The target is a bacterial phosphoribosyl-ATP diphosphatase.

Target sequence: MQTLAQTVQDSAQSNNEKSYTKYLLTEGIEKITKKYGEEAFEVVIEAIKGDKKAFVSEVADELYHLFVLMHALGVDFSEIEAELARRHHKRNNFKG

Starting minibinder sequence: QSAVEKLEKARDKAIKKLEKGEDVSDDELLNVAKNAFGVDEKKQKEFLKAYKEKKKKLSDKDAKKLAKQVIQMMSDKGRIYHFFAAQLLKIKNQ

This is the structural model for those sequences.
Amino acid sequence: MQTLAQTVQDSAQSNNEKSYTKYLLTEGIEKITKKYGEEAFEVVIEAIKGDKKAFVSEVADELYHLFVLMHALGVDFSEIEAELARRHHKRNNFKG
Amino acid sequence: QSAVEKLEKARDKAIKKLEKGEDVSDDELLNVAKNAFGVDEKKQKEFLKAYKEKKKKLSDKDAKKLAKQVIQMMSDKGRIYHFFAAQLLKIKNQ
């Protein structure tokens, strides 16, 4: 997770104008969000099919677009962890 | 906020049926998917095709397990998607 986040950050800051990450950031947040949703649903489809190699490939695509979106929005991964922790307390009858 | 509530309602309705031992229809699965993601009809058809092909190879018990796992996975991913959509809305309103 942290390695992928660093790779996306490096690509966004690269001098290479042909970077796919730079292309996505230039196209805008609505495009990146749409790509994330498409990849997330494809992961579901591959999980059902049971093709492990295709599943790993789609998970990689999903995570990549998620980190590009996080970069574009200035959302640190710690904000995601805090939200997941909040939801965990809500589900546990006594911890909340 | 409203989008997450709609997703959670769709998830909970489908899960309650499975907990009663009832089947979940294709439309109920798609309802969860539509509330979780912005999915087009082509992807909905691909999803249902994959789901039906997997389901027909399973016992009734394992088919209900599959449905529950798929619904939970879509709900979890959709909550992440909606978190980012809400952040985008905050940026646009500034």

All structures and binding outcomes here are a computer model's predictions, not measurements.

The first candidate carries L88A, and predicted binding is improved over the starting design. In binder helix 4, L88 rests against target I29 and E30, whereas alanine keeps only I29. Binder F84 also loses target I80. Removing a greasy side chain from beside a glutamate may help, but these losses do not clearly explain the gain. This becomes the reference, the best design so far, on which further edits are made.

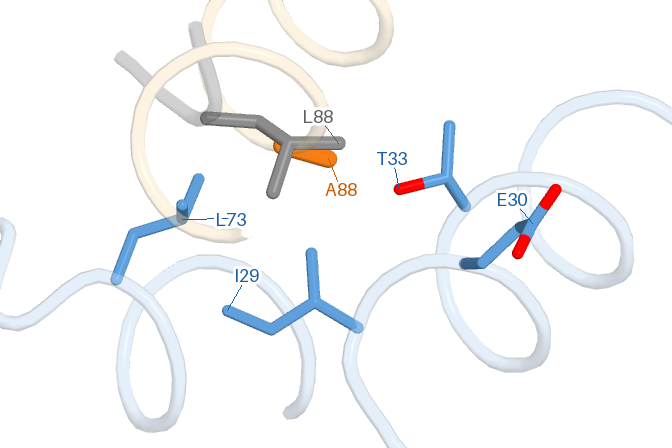
L88A is shown near target I29 and E30, with the old side chain gray, the new one orange and target residues blue. Each close-up shows one of several predicted models, with close polar atoms joined by dashes; the discussion ignores those that don't recur across predictions.

F47M is predicted to be neutral. From helix 3, methionine reaches target F41, I45 and I48, just as phenylalanine does. Elsewhere, binder Y51 replaces K54 against target I48, and binder V39 gains target E38. A long, flexible nonpolar chain can apparently stand in for the ring here. The reference keeps F47.

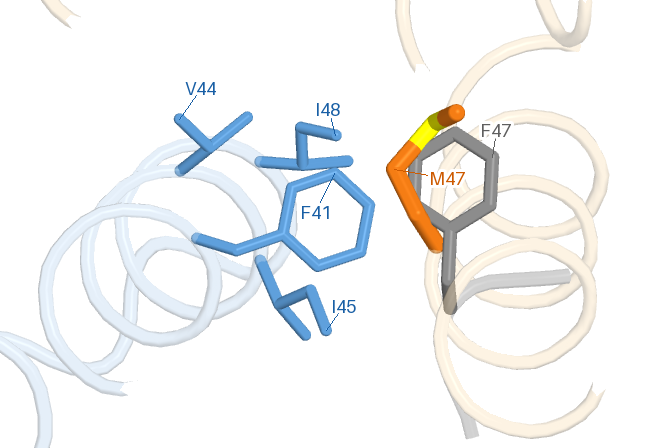
F47M is shown with target F41, V44, I45 and I48.

V70E is predicted to be strongly deleterious. The valine, in helix 4, sits against target I48, and with glutamate the model cannot place the binder reliably. A likely reason is the cost of stripping water from a charge beside a hydrophobic side chain that offers nothing in return. V70 stays.

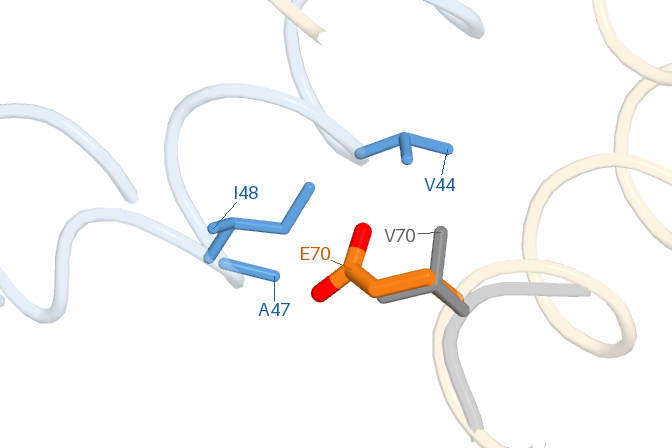
V70E is overlaid on the reference pose beside target V44, A47 and I48.

For K43H/F47E/Y81A, the predicted effect is strongly negative. In the reference, binder K43 forms a salt bridge with target E42, binder F47 covers target F41, I45 and I48, and binder Y81 lies along target T33, Y36 and G37. The candidate has no dependable bound structure. Weakening a charge pair, putting an acid on a nonpolar patch and removing a ring could each contribute, and none of the edits is kept.

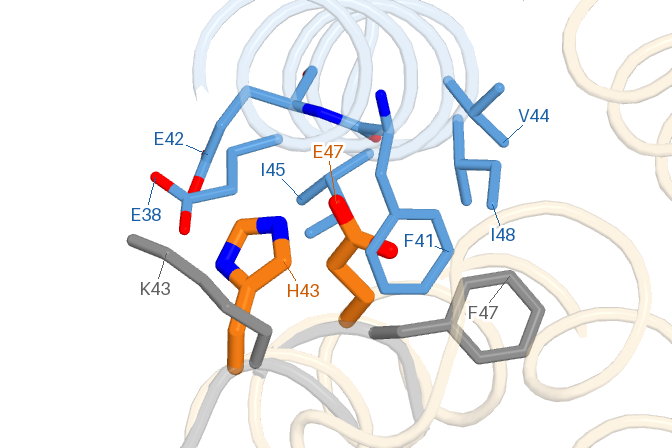
K43H and F47E are overlaid on the reference pose near target F41, E42, I45 and I48.

With E46L/Y81F, predicted binding is essentially unchanged. In helix 3, leucine only grazes target I45 and gives up the glutamate's salt bridge to target K49, but it also removes a negative charge from near target E42 and E46. These effects may cancel. In helix 4, F81 retains target T33, Y36 and G37, suggesting that the ring matters more than the hydroxyl. The reference stands.

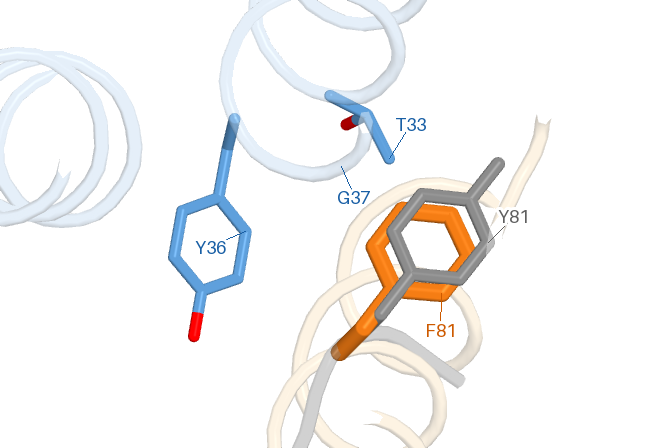
Y81F is shown against target T33, Y36 and G37.

V70Y is predicted to diminish binding. Tyrosine preserves the contact with target I48 and adds a hydrogen bond to the backbone of target A47, so the contacts alone do not explain the result. Perhaps the ring is too bulky for a space that suits valine. An extra hydrogen bond need not bring a net gain, and the edit is dropped.

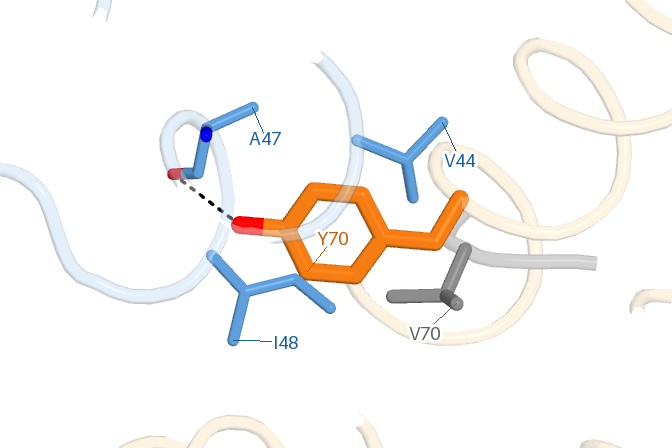
V70Y is shown beside target V44, A47 and I48.

Under F37Y/F47Y, predicted binding is reduced. Y37, in helix 2, keeps target A40 and F41 and adds G37, while Y47 keeps target F41, I45 and I48. Binder M74 replaces A33 against target F41, and binder I91 loses target L73. Neither new hydroxyl finds a hydrogen bond to the target, so one or both may be costly on this nonpolar surface. Both phenylalanines remain.

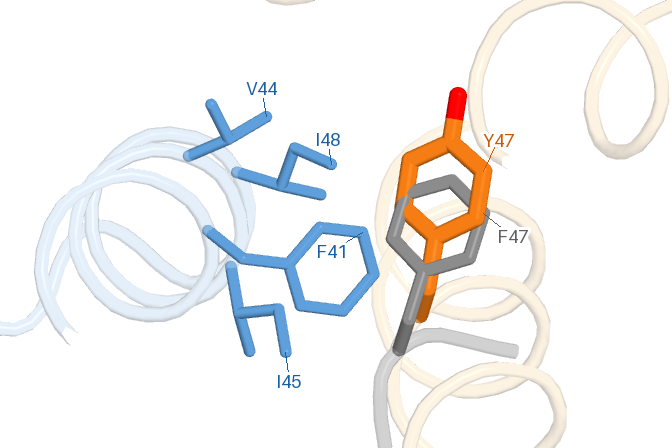
F47Y is shown among target F41, V44, I45 and I48.

V39P/Y51L is predicted to boost binding. In helix 3, Y51 only brushes target I48, whereas leucine settles against it, a good match of branched nonpolar side chains. Proline gives up the valine's contact with target F41 but may stiffen the loop before helix 3. Along that helix, K43, Q44 and A50 gain target E38, F41 and I48, respectively. Either edit could be responsible, and both enter the reference.

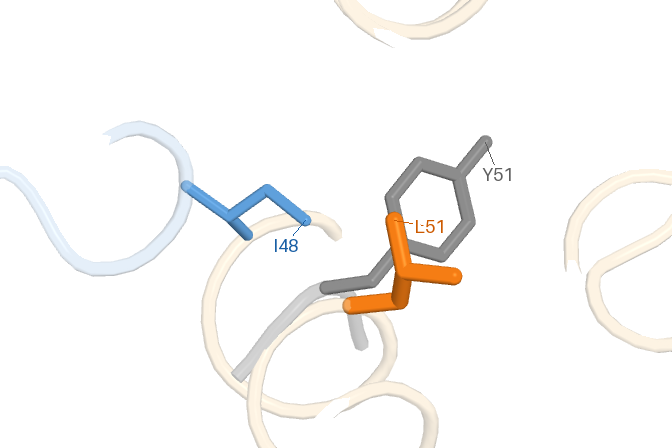
Y51L is shown beside target I48, with the previous binder overlaid on the new pose.

The predicted effect of F84Q is strongly negative. F84 projects from helix 4 into a hydrophobic cluster of target L66, L69, M70, L73, V75 and I80. Glutamine makes no lasting contact there, presumably because its amide is better satisfied in water. The binder also shifts, and helix 3 loses contacts with target E38, F41 and V44, showing how far one edit can reach. It is not kept.

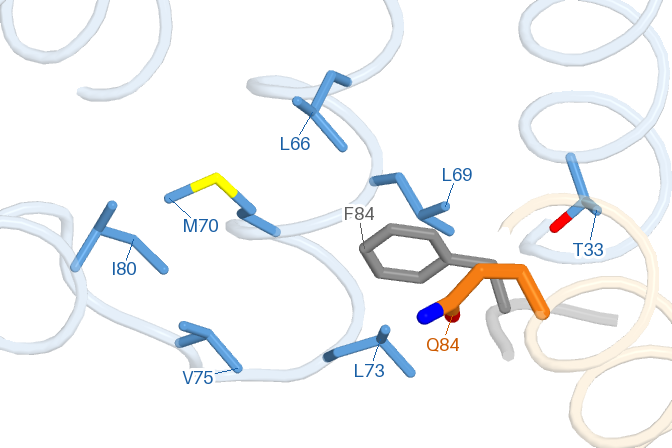
F84Q is shown with target L66, L69, M70, L73, V75 and I80.

S75A/R79Y/F84M is predicted to be beneficial. All the edits lie in helix 4. R79 has a salt bridge and a backbone hydrogen bond to target E83, but sits near the positive target residues R86 and R87. Tyrosine trades those interactions for uncharged packing against target L84 and R87, plausibly relieving repulsion. M84 covers less of the hydrophobic cluster than phenylalanine but holds target L69, M70 and V75, and A75 loses only a glancing contact with target R87. The contributions cannot be separated, and the whole set passes into the reference.

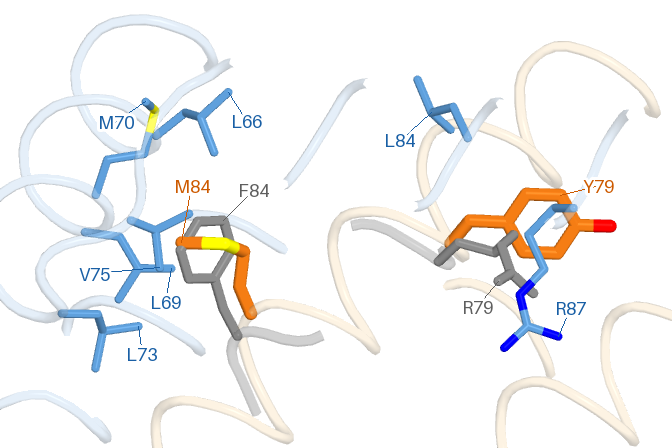
R79Y and F84M are shown with target L69, M70, V75, L84 and R87.

With E8F/E19I/F47V, predicted binding is greatly reduced. E8, in helix 1, forms salt bridges with target R87 and K90, which phenylalanine cannot make. Valine is probably too short to span target F41, V44, I45 and I48 as F47 does, while E19 has only a marginal contact with target R91 to lose. The candidate's placement is uncertain, so these explanations rest on the old contacts. The reference is retained.

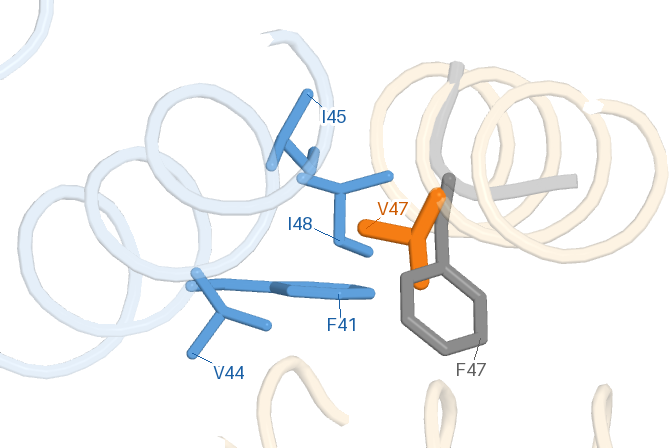
F47V is overlaid on the reference pose with target F41, V44, I45 and I48.

K77H is predicted to be deleterious. This helix 4 lysine does two jobs: its hydrocarbon stem lies on target A40, V43 and V44, and its charged tip pairs with target E62. Histidine makes a hydrogen bond to E62 but loses the packing and the salt bridge. Being shorter and mostly uncharged, it seems a poor substitute in both roles, and K77 stays.

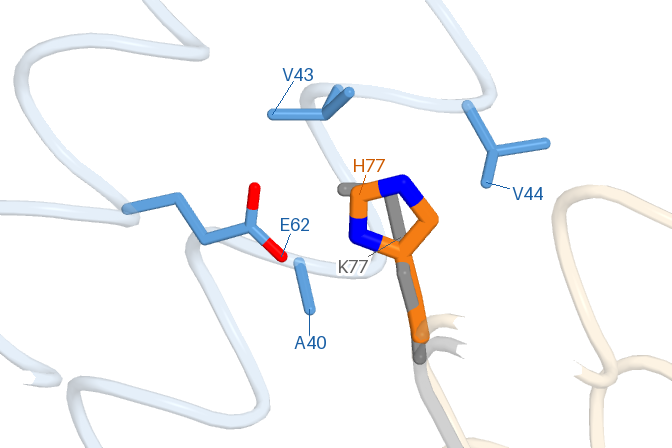
K77H is shown with target A40, V43, V44 and E62.

R11K/K43Y/Y79F is predicted to diminish binding sharply. Y43 adds packing on target E42 and I45 but exchanges the salt bridge to E42 for a hydrogen bond. F79 loses target L84 and scarcely reaches R87. In helix 1, K11 avoids the arginine's closeness to target R91, yet binder V4 loses its contact with target R87 and binder E8 its salt bridge there. New salt bridges to target K34 and K49 apparently do not compensate. No single edit can be blamed, and all are discarded.

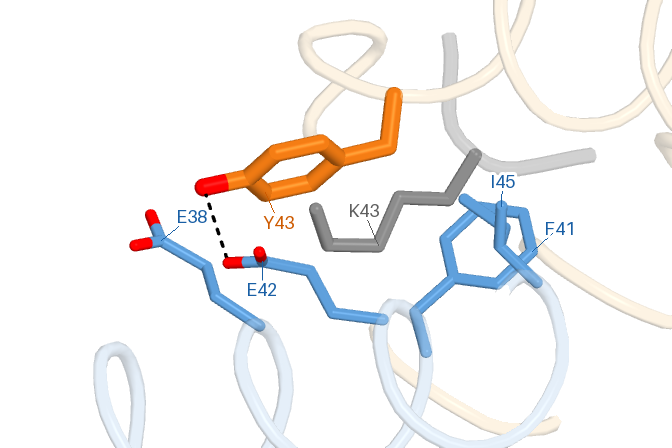
K43Y is shown near target E38, F41, E42 and I45.

For R11Q/V70K/K77N, the predicted effect is strongly negative. No reliable complex emerges. Glutamine removes a positive charge near target R91, but K70 puts a charge where valine meets target I48, and N77 lacks the reach and charge that pair lysine with target E62. Together with V70E, this hints that position 70 tolerates neither charge, though the loss of K77 confounds the comparison. The reference stands.

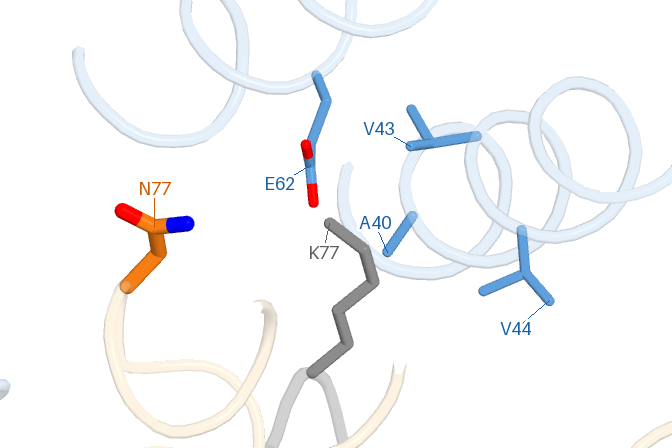
K77N is overlaid on the reference pose near target A40, V43, V44 and E62.

F47M/Y81Q is predicted to be highly deleterious. M47 keeps target F41 but loses V44, I45 and I48, while Q81 keeps target Y36 but loses T33 and G37. Since F47M alone is neutral on an earlier reference, suspicion falls on Y81Q. However, methionine covers less surface here than it does there, so the combination or the changed background may matter. Neither edit is adopted.

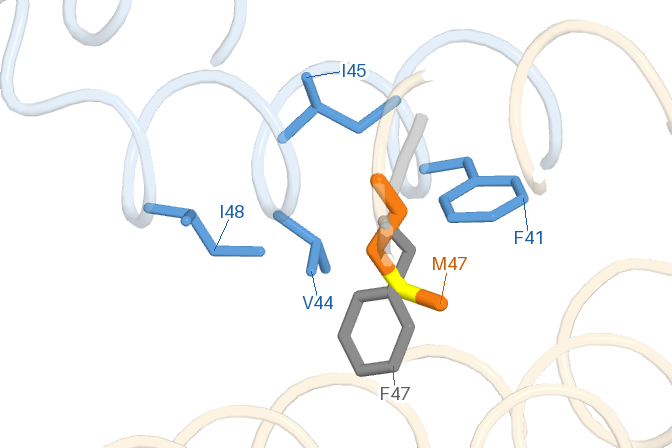
F47M is shown facing target F41, V44, I45 and I48.

L51W leaves predicted binding about the same. Despite its size, tryptophan only skims target I48, which leucine contacts fully, and binder A50 loses I48 too. Position 51 seems to tolerate looser packing and to gain nothing from bulk. The reference keeps L51.

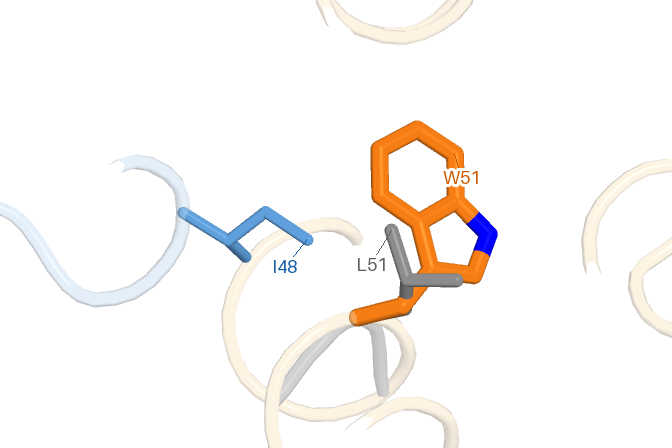
L51W is shown next to target I48.

With E8K/Y81V, predicted binding is greatly reduced. Reversing the charge at position 8 removes the salt bridges to target R87 and K90, and lysine finds no stable partner. V81 retains target Y36 but not T33 or G37, and binder D76 loses target L84 and H88. Both edits may hurt, since lysine is ill suited to a basic patch and valine cannot lie across a glycine's exposed backbone as a flat ring can. Neither is kept.

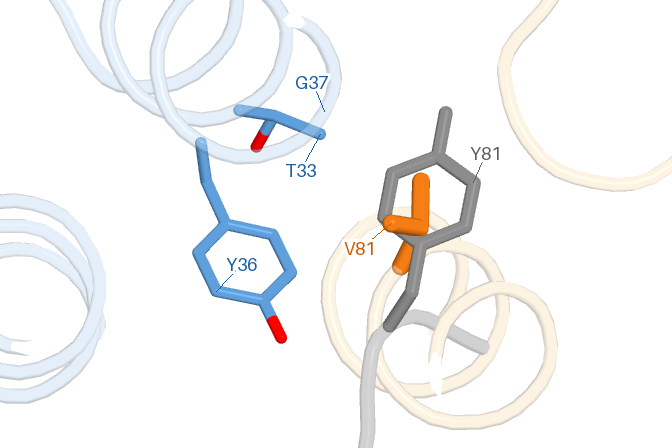
Y81V is shown against target T33, Y36 and G37.

The best design overall carries V39P/Y51L/S75A/R79Y/F84M/L88A and is predicted to bind far better than the start, with a confidently modelled interface.

Final sequence: QSAVEKLEKARDKAIKKLEKGEDVSDDELLNVAKNAFGPDEKKQKEFLKALKEKKKKLSDKDAKKLAKQVIQMMADKGYIYHFMAAQALKIKNQ

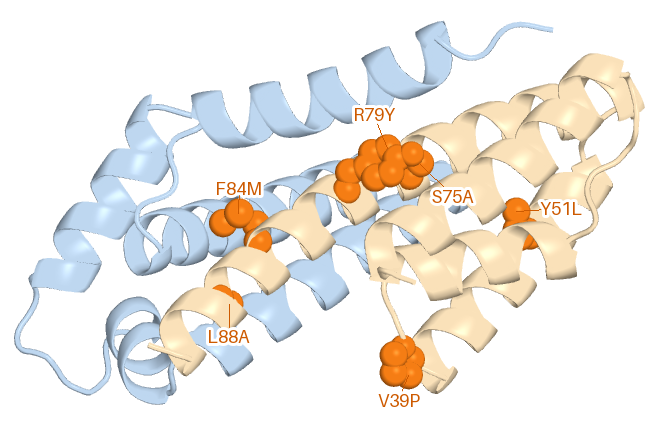
The final complex is shown with the target pale blue, the binder pale orange and the side chains that differ from the start as orange spheres.

Against this target, the predictions favor nonpolar cover for two hydrophobic surfaces. The stretch from target A40 to I48 is met by binder F37, F47, L51, V70, M73 and M74, with a large nonpolar side chain preferred at 47 and compact valine at 70. The cluster around target L69, M70 and V75 accepts methionine or phenylalanine at binder position 84. Nearby, the predictions favor an aromatic ring at binder position 81 and alanine over leucine at 88.

Around this core, they favor matched charges: binder K77 with target E62, binder K43 with target E42, and binder E8 with target R87 and K90, alongside an uncharged binder Y79 next to target R87. Of these, only K77 is tested alone. The predictions argue against charge or bulk at binder position 70, a polar amide at 84 and hydroxyls added to both 37 and 47. On the weaker evidence of combined edits, they also discourage a short or acidic residue at 47, removing the ring at 81, and giving up the salt bridges at 8 and 43.